The target is a DUF6894 domain-containing protein from Microvirga.

Target sequence: MRCYFHLVNDQELLADSYGIEVTDLAMAHAEALRAIQELLQEDPALEHDLIGWSLVVADGAGKSLLSLPLGGSVQSDLASRLTSCLN

Starting binder: SKEAEKKRKIYEELAELVKKRIDEKRKRNPGMSKARAEILYALYRGLIQIMIRYLGPEEAAEEGLKFVNKLAQ

In silico complex, binder last:
């Protein structure tokens, strides 16, 4: 199946016009999470800078299949981290 | 306009450099799938567009180059 990987926030959509052939949605989800993790390992400041941005995985008809936050907590509970920041 | 054309040229140059860097990263890391490399490329292209929008073309070219160079390390 072909999936498109858009960057989205409340104001903007940065469209992916290329798309990527993936085996299934579960594979796309796993590879997207690992790609985000690699991005944040290379530049940890991006986790704060990209608060409010998401990677949206969509099909060829534009239907959103997944939405993965780029900032805040990619792999952990955002609510827990916000509570810690209030200290 | 001249500013819009300048922004497009900077995007194209940085996007091409990002692609080269990701291809190099895959060669060093043969466990990285083609799908992951292509998703990473989409992420970096989007980040370059964000930089151009918020920094303007001259600053985005400078910061974008630094950003892309981190990818190669």
């Amino acid at each position: 199946m072909r999936c498109y990987f858009h960057l989205v926030n409340d104001q903007e959509l940065l469209a992916d016009s290329y798309g990527i052939e993936v085996t299934d949605l579960a594979m796309a989800h796993a590879e997207a999470l690992r790609a985000i993790q690699e991005l944040l390992q290379e530049d940890p400041a991006l986790e704060h800078d990209l608060i409010g941005w998401s990677l949206v995985v969509a099909d060829g008809a534009g239907k959103s299949l997944l939405s993965l936050p780029l900032g805040g907590s990619v792999q952990s509970d955002l609510a827990s981290r916000l509570t810690s920041c209030l200290n | 306009s001249k500013e819009a054309e300048k922004k497009r040229k900077i995007y194209e140059e940085l996007a091409e450099l990002v692609k080269k860097r990701i291809d190099e990263k895959r060669k060093r890391n043969p466990g990285m799938s083609k799908a992951r490399a292509e998703i990473l490329y989409a992420l970096y292209r989007g980040l370059i567009q964000i930089m151009i929008r918020y920094l303007g073309p001259e600053e985005a070219a400078e910061e974008g180059l630094k950003f892309v160079n981190k990818l190669a390390q």

All structures and outcomes here come from prediction; none has been measured.

## Trial 1: E38K

E38K reverses the charge of the binder's Glu38, which lies in helix 2 against target Ile20. The variant is inferior by the score, so the starting design remains the running best. Lysine still reaches Ile20, while binder Leu43 loses target Leu70. A positive charge may be unwelcome on this acidic target, though no direct repulsion appears.

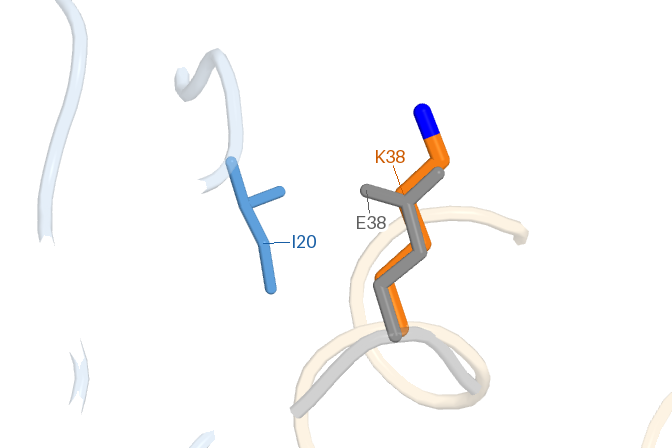
E38K beside target Ile20, with the old side chain gray, the new one orange and target residues blue. Dashes in these pictures mark polar contacts in a single prediction; the discussion ignores those that don't recur across predictions.

## Trial 2: R45E

R45E replaces the helix 2 arginine that forms a salt bridge with target Asp16. The prediction is essentially unchanged, and the mutation is not kept. Glutamate finds no lasting partner, which suggests that this bridge contributes little.

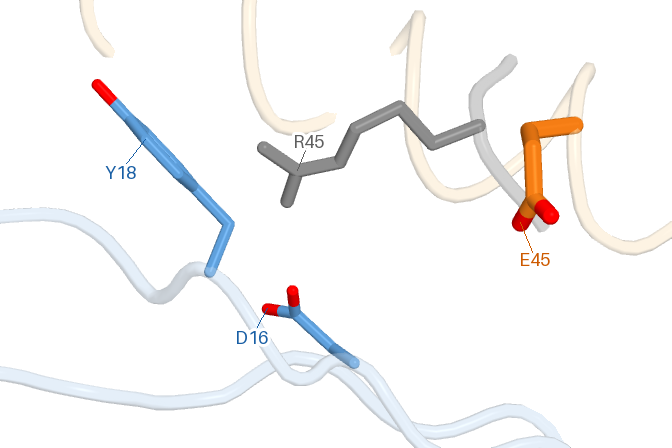
R45E near target Asp16 and Tyr18.

## Trial 3: R36Y/L43V/G46M

In helix 2, Arg36 touches target Glu31, Arg34, Ala35 and Glu38; Leu43 sits among target Ala35, Ile36, Leu55 and Leu70; and Gly46 grazes target Leu7 and Leu14. Mutating all three leaves the design far behind. The variant cannot be placed reliably on the target, so its contacts are unknown. Valine may underfill the hydrophobic site, or either larger residue may crowd the interface.

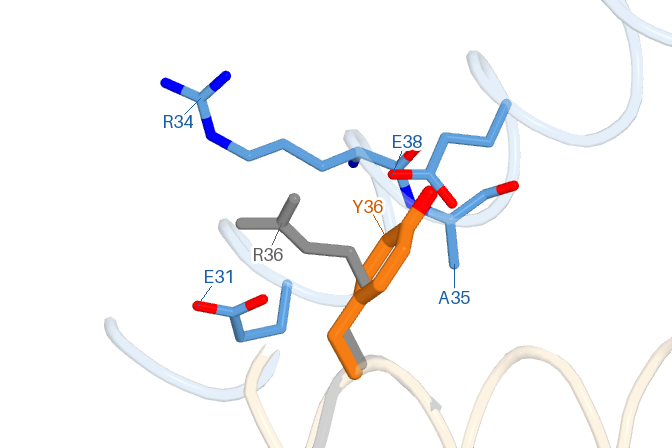
R36Y, laid onto the earlier design's pose, with target Glu31, Arg34, Ala35 and Glu38.

## Trial 4: Y11F/R53K/F67L

Tyr11 in helix 1 has no persistent target contact, Arg53 in helix 2 pairs with target Glu12, and Phe67 in helix 3 rests on target Leu46. The variant comes out ahead and becomes the running best. Lys53 preserves the salt bridge, Phe11 gains no partner, and Leu67 only brushes target Asp43 and Leu46. These contacts do not explain the gain.

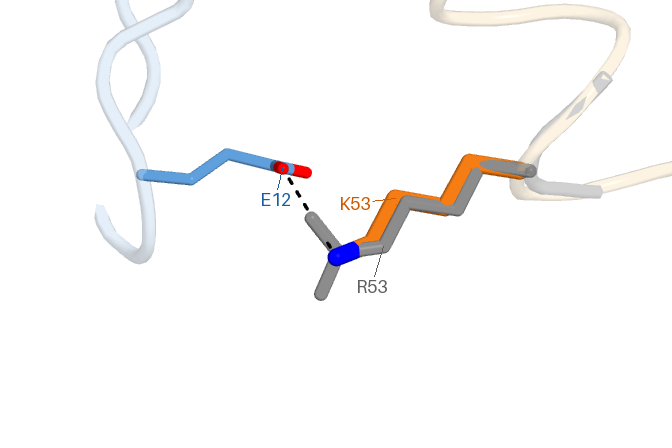
R53K beside target Glu12.

## Trial 5: A35T/L40P/Y54R

Along binder helix 2, Ala35 touches target Met27, Leu40 meets target Ala35 and Leu39, and Tyr54 hydrogen-bonds to target Glu12. By the score, this combination is far inferior. The binder shifts: Thr35 and Arg54 hydrogen-bond to the target backbone at Glu21 and Asp49, respectively, while binder Lys25 and Ser33 lose their polar links. Pro40 keeps little contact and, lacking a backbone NH, may distort the helix, but its effect is not isolated.

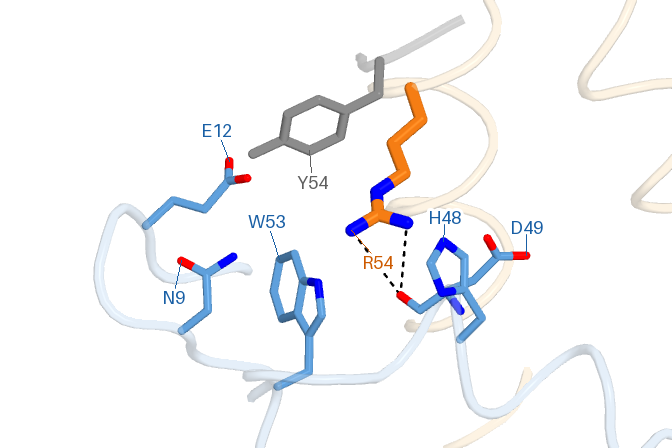
Y54R among target Asn9, Glu12, His48, Asp49 and Trp53.

## Trial 6: E38P

E38P returns to the helix 2 glutamate beside target Ile20. It comes out behind. Proline retains that contact, but binder Lys25, Ser33 and Ala35 lose their links to target Glu42, Glu31 and Met27, respectively. A disturbance near the start of the helix could account for these scattered losses.

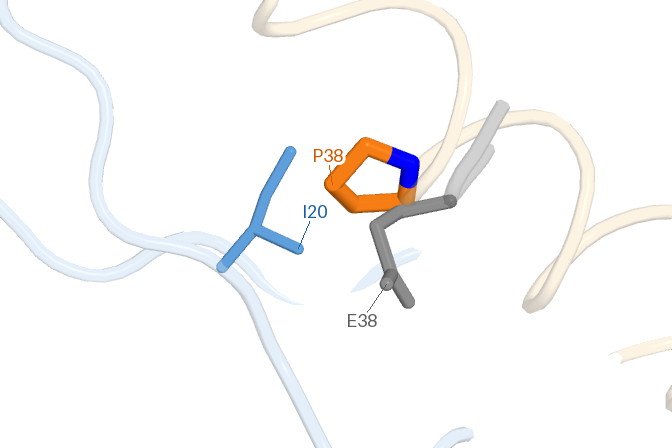
E38P next to target Ile20.

## Trial 7: A35L

A35L enlarges an alanine early in helix 2 whose only partner is target Met27. The result is far superior and is carried forward as the running best. Leucine spans target Met27, Ala28 and Glu31, probably burying surface that a methyl group cannot reach. Farther along, binder Ile50 gains target Leu7 and binder Tyr54 gains target Trp53, although the contact with target Leu70 is lost.

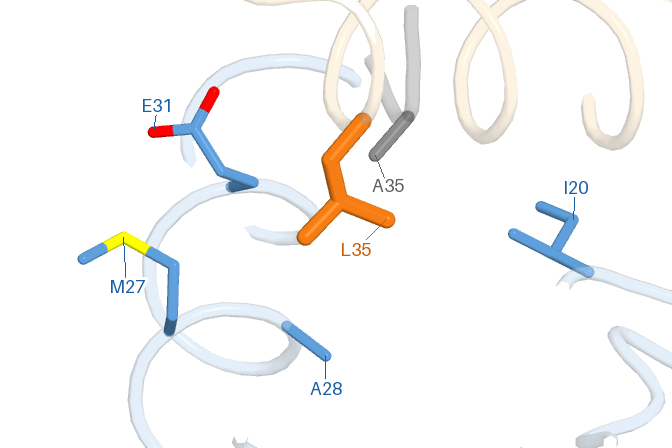
A35L with target Ile20, Met27, Ala28 and Glu31.

## Trial 8: G31N/Q49K/K53R

Binder Gly31 is a loop residue with no regular partner. In helix 2, Gln49 touches target Leu14 and hydrogen-bonds to the backbone of target Ala15, while Lys53 pairs with target Glu12. The variant finishes about level and is set aside. Lys49 and Arg53 lose some packing but keep the hydrogen bond and salt bridge, which may be enough here.

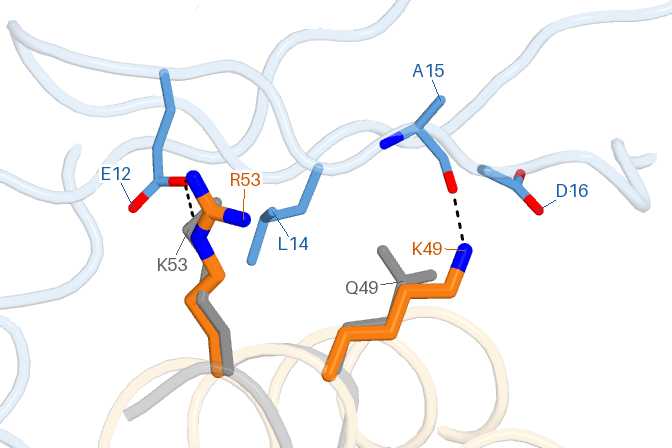
Q49K/K53R with target Glu12, Leu14, Ala15 and Asp16.

## Trial 9: R36G/I39M/Q49V

All three sites are in helix 2. Arg36 lies along target Glu31, Arg34 and Ala35; Ile39 nestles among target Phe5, Ile20, Glu31, Ala32 and Ala35; and Gln49 engages target Leu14 and Ala15. The design falls far behind in the prediction. Gly36 gives up nearly all contact, Met39 trades target Ile20 and Ala35 for Ala28, and Val49 cannot make the side-chain hydrogen bond. Any of these losses could contribute.

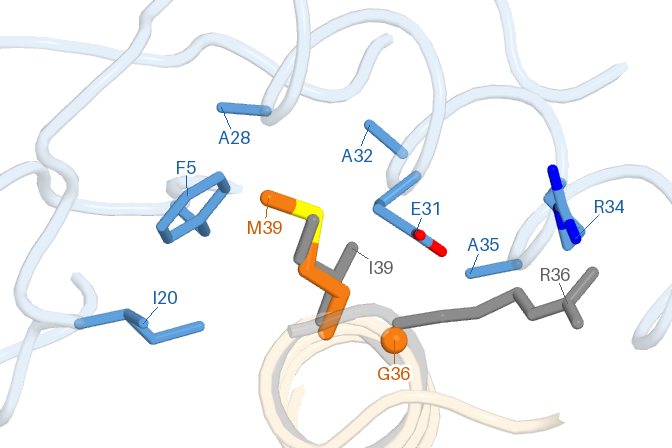
R36G/I39M with target Phe5, Ile20, Ala28, Glu31, Ala32, Arg34 and Ala35.

## Trial 10: M32H

M32H alters a loop methionine that just skims target Glu38. There is no clear change, and the running best stands. Histidine hydrogen-bonds to that glutamate, but binder Ile50 and Tyr54 lose target Leu7 and Trp53, respectively, perhaps cancelling the benefit.

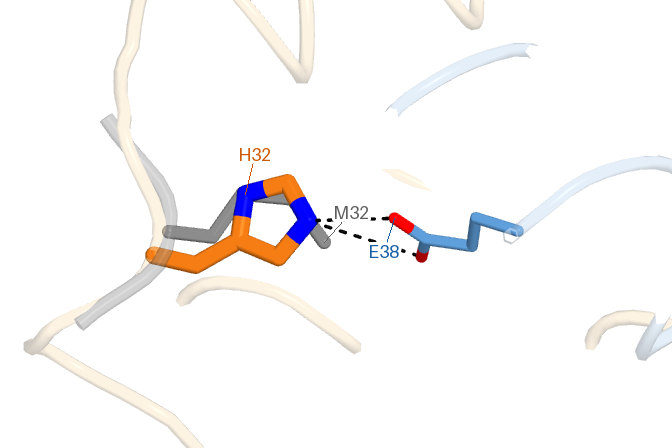
M32H beside target Glu38.

## Trial 11: I22V/R26H/G31N

Ile22 and Arg26 in helix 1 and Gly31 in the following loop make no sustained target contact. The outcome is a near tie, and the mutations are dropped. The replacements also stay off the interface, which probably explains the tolerance.

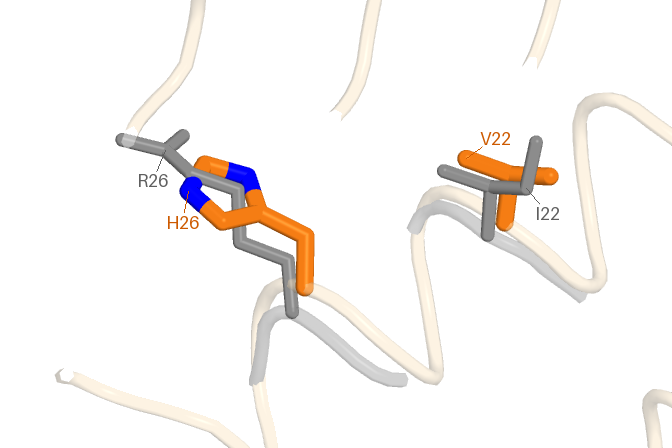
I22V/R26H, with no target residue near enough to draw.

## Trial 12: A15M/A42L/Q49F

Binder Ala15 in helix 1 has no steady partner. In helix 2, Ala42 faces target Phe5, and Gln49 bonds to the target backbone. This variant proves far inferior. Leu42 still meets target Phe5 and Phe49 meets target Leu14, but the hydrogen bond is gone, and binder Ile39, Arg45 and Ile50 each lose a contact. Leucine may wedge the surfaces apart where alanine fits closely, though Phe49 could also be responsible.

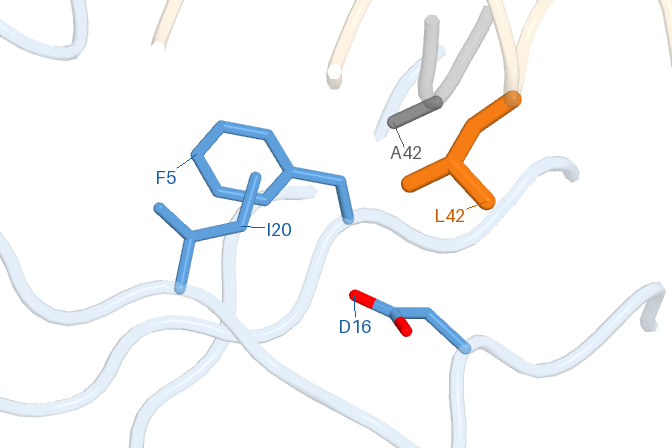
A42L with target Phe5, Asp16 and Ile20.

## Trial 13: F11Y/R21F/I22V

Of these helix 1 residues, only Phe11 touches the target in the running best, at Tyr18. The prediction hardly moves, so nothing is adopted. Tyr11 makes lighter contact, while Phe21 and Val22 find no partner, suggesting that these positions matter little.

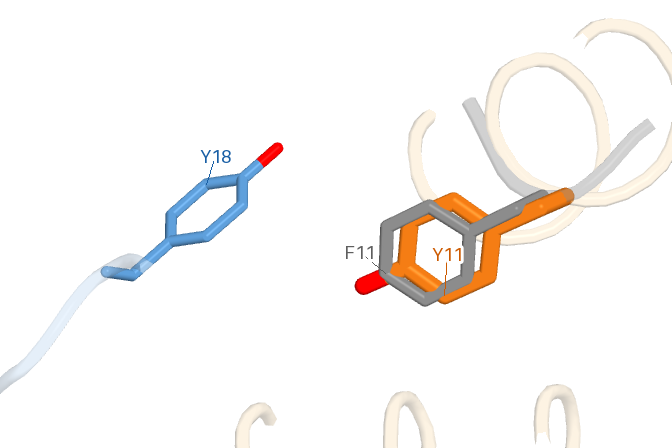
F11Y near target Tyr18.

## Trial 14: E12R/M32L/L35D

Binder Glu12 in helix 1 has no lasting contact, Met32 in the loop grazes target Glu38, and Leu35 in helix 2 covers target Met27, Ala28 and Glu31. The variant trails by a wide margin. Arg12 and Leu32 engage nothing, and Asp35 makes only glancing contacts. Aspartate is the likeliest cause, since it removes hydrophobic packing and brings a negative charge near target Glu31, but it is not tested alone.

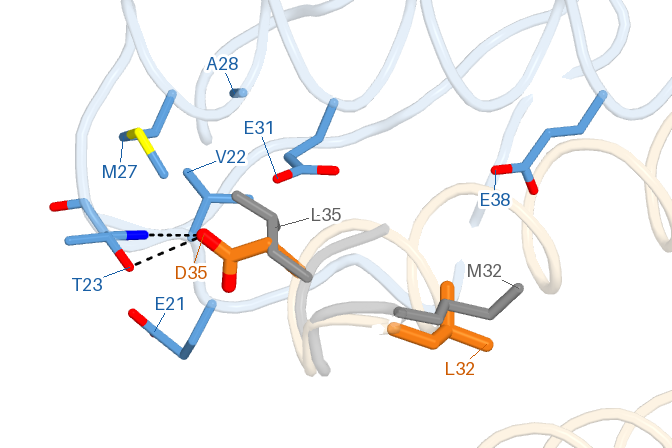
M32L/L35D with target Glu21, Val22, Thr23, Met27, Ala28, Glu31 and Glu38.

## Trial 15: R36Q/E38D/I50M

In helix 2, Arg36 forms a salt bridge with target Glu31 but also lies near the positive target Arg34. Binder Glu38 touches target Ile20, and Ile50 meets target Leu7, Leu14 and Trp53. The combination is superior by the score and becomes the running best.

Gln36 keeps arginine's packing while shedding both the salt bridge and the like-charge encounter. Asp38 still touches target Ile20, Met50 exchanges target Leu7 for Leu50, and binder Met32 and Leu40 settle against target Glu38. Reduced repulsion and a better hydrophobic fit are both plausible, and the trial cannot separate them.

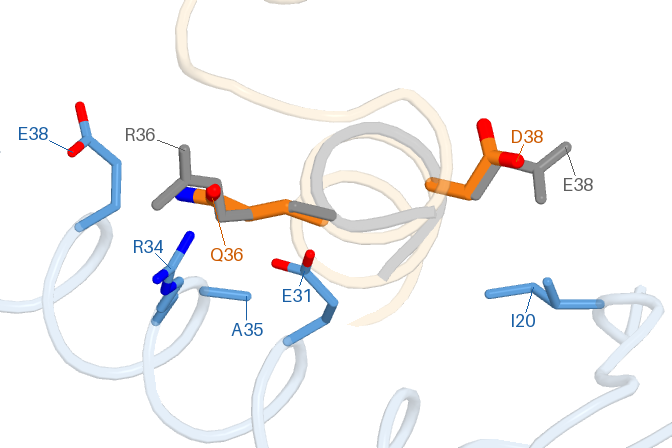
R36Q/E38D with target Ile20, Glu31, Arg34, Ala35 and Glu38.

## Trial 16: M51L

M51L changes a helix 2 residue with no consistent target contact. The two designs come out about even, and methionine stays. Leucine is likewise hydrophobic and unengaged, so the interface is probably little affected.

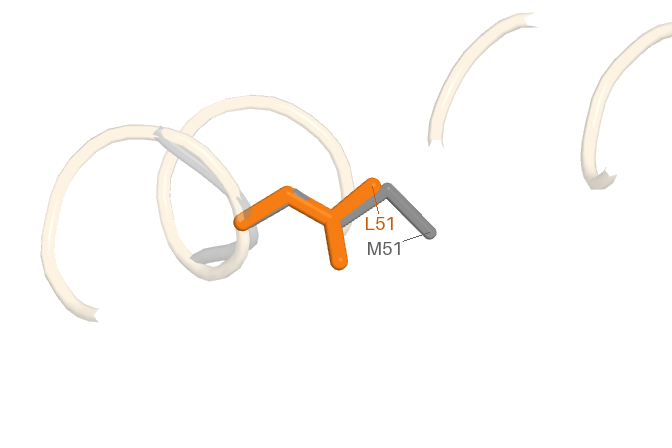
M51L, with no target residue within drawing range.

## Trial 17: D38E/Y44M/L47A

Within helix 2, Asp38 touches target Ile20, Tyr44 leans on target Leu39, and Leu47 contacts target Leu39 and Leu50. The variant comes out behind and is not kept. Binder Glu38 and Met44 retain their partners, but Ala47 loses both leucines and scarcely reaches target Leu7. The resulting hydrophobic gap is a likely cause, although the other mutations may contribute.

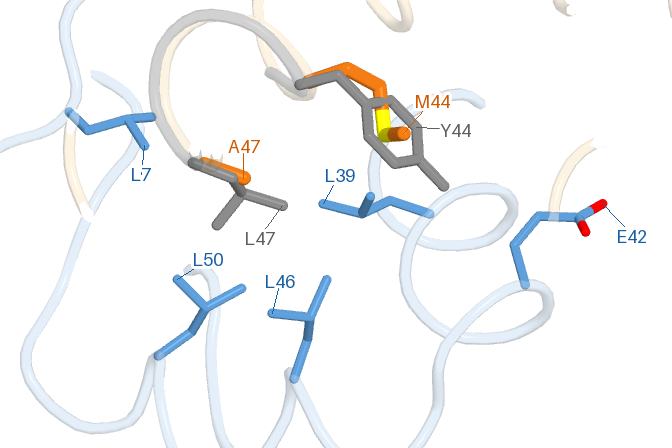
Y44M/L47A with target Leu7, Leu39, Glu42, Leu46 and Leu50.

## The final design and what the target favors

The overall best is the design from trial 15. It carries Y11F/A35L/R36Q/E38D/I50M/R53K/F67L and is far ahead of the start, with a confidently predicted interface.

Final binder: SKEAEKKRKIFEELAELVKKRIDEKRKRNPGMSKLQADILYALYRGLIQMMIKYLGPEEAAEEGLKLVNKLAQ

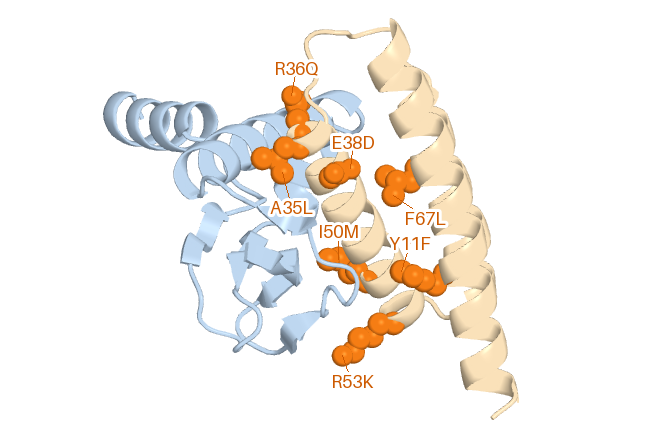
The final complex, with the target pale blue, the binder pale orange and side chains that differ from the start as orange spheres.

The predictions favor a binder whose helix 2 presents a continuous, largely hydrophobic face: Leu35, Ile39, Leu40, Ala42, Leu43, Tyr44, Leu47 and Met50. The firmest lesson is leucine at position 35, against target Met27 and Ala28, since that gain comes from a single mutation. Combined mutations suggest, less certainly, keeping substantial aliphatic side chains at 39, 43 and 47 and small residues at 42 and 46.

Around this face, the favored binder has neutral glutamine at 36 near target Arg34, an acidic residue at 38, a hydrogen-bond donor at 49 for the backbone of target Ala15, and a positive side chain at 53 for target Glu12. The predictions argue against lysine at 38 and proline at 38 or, more tentatively, 40. They also caution against aspartate at 35 and against trimming well-packed side chains to glycine or alanine.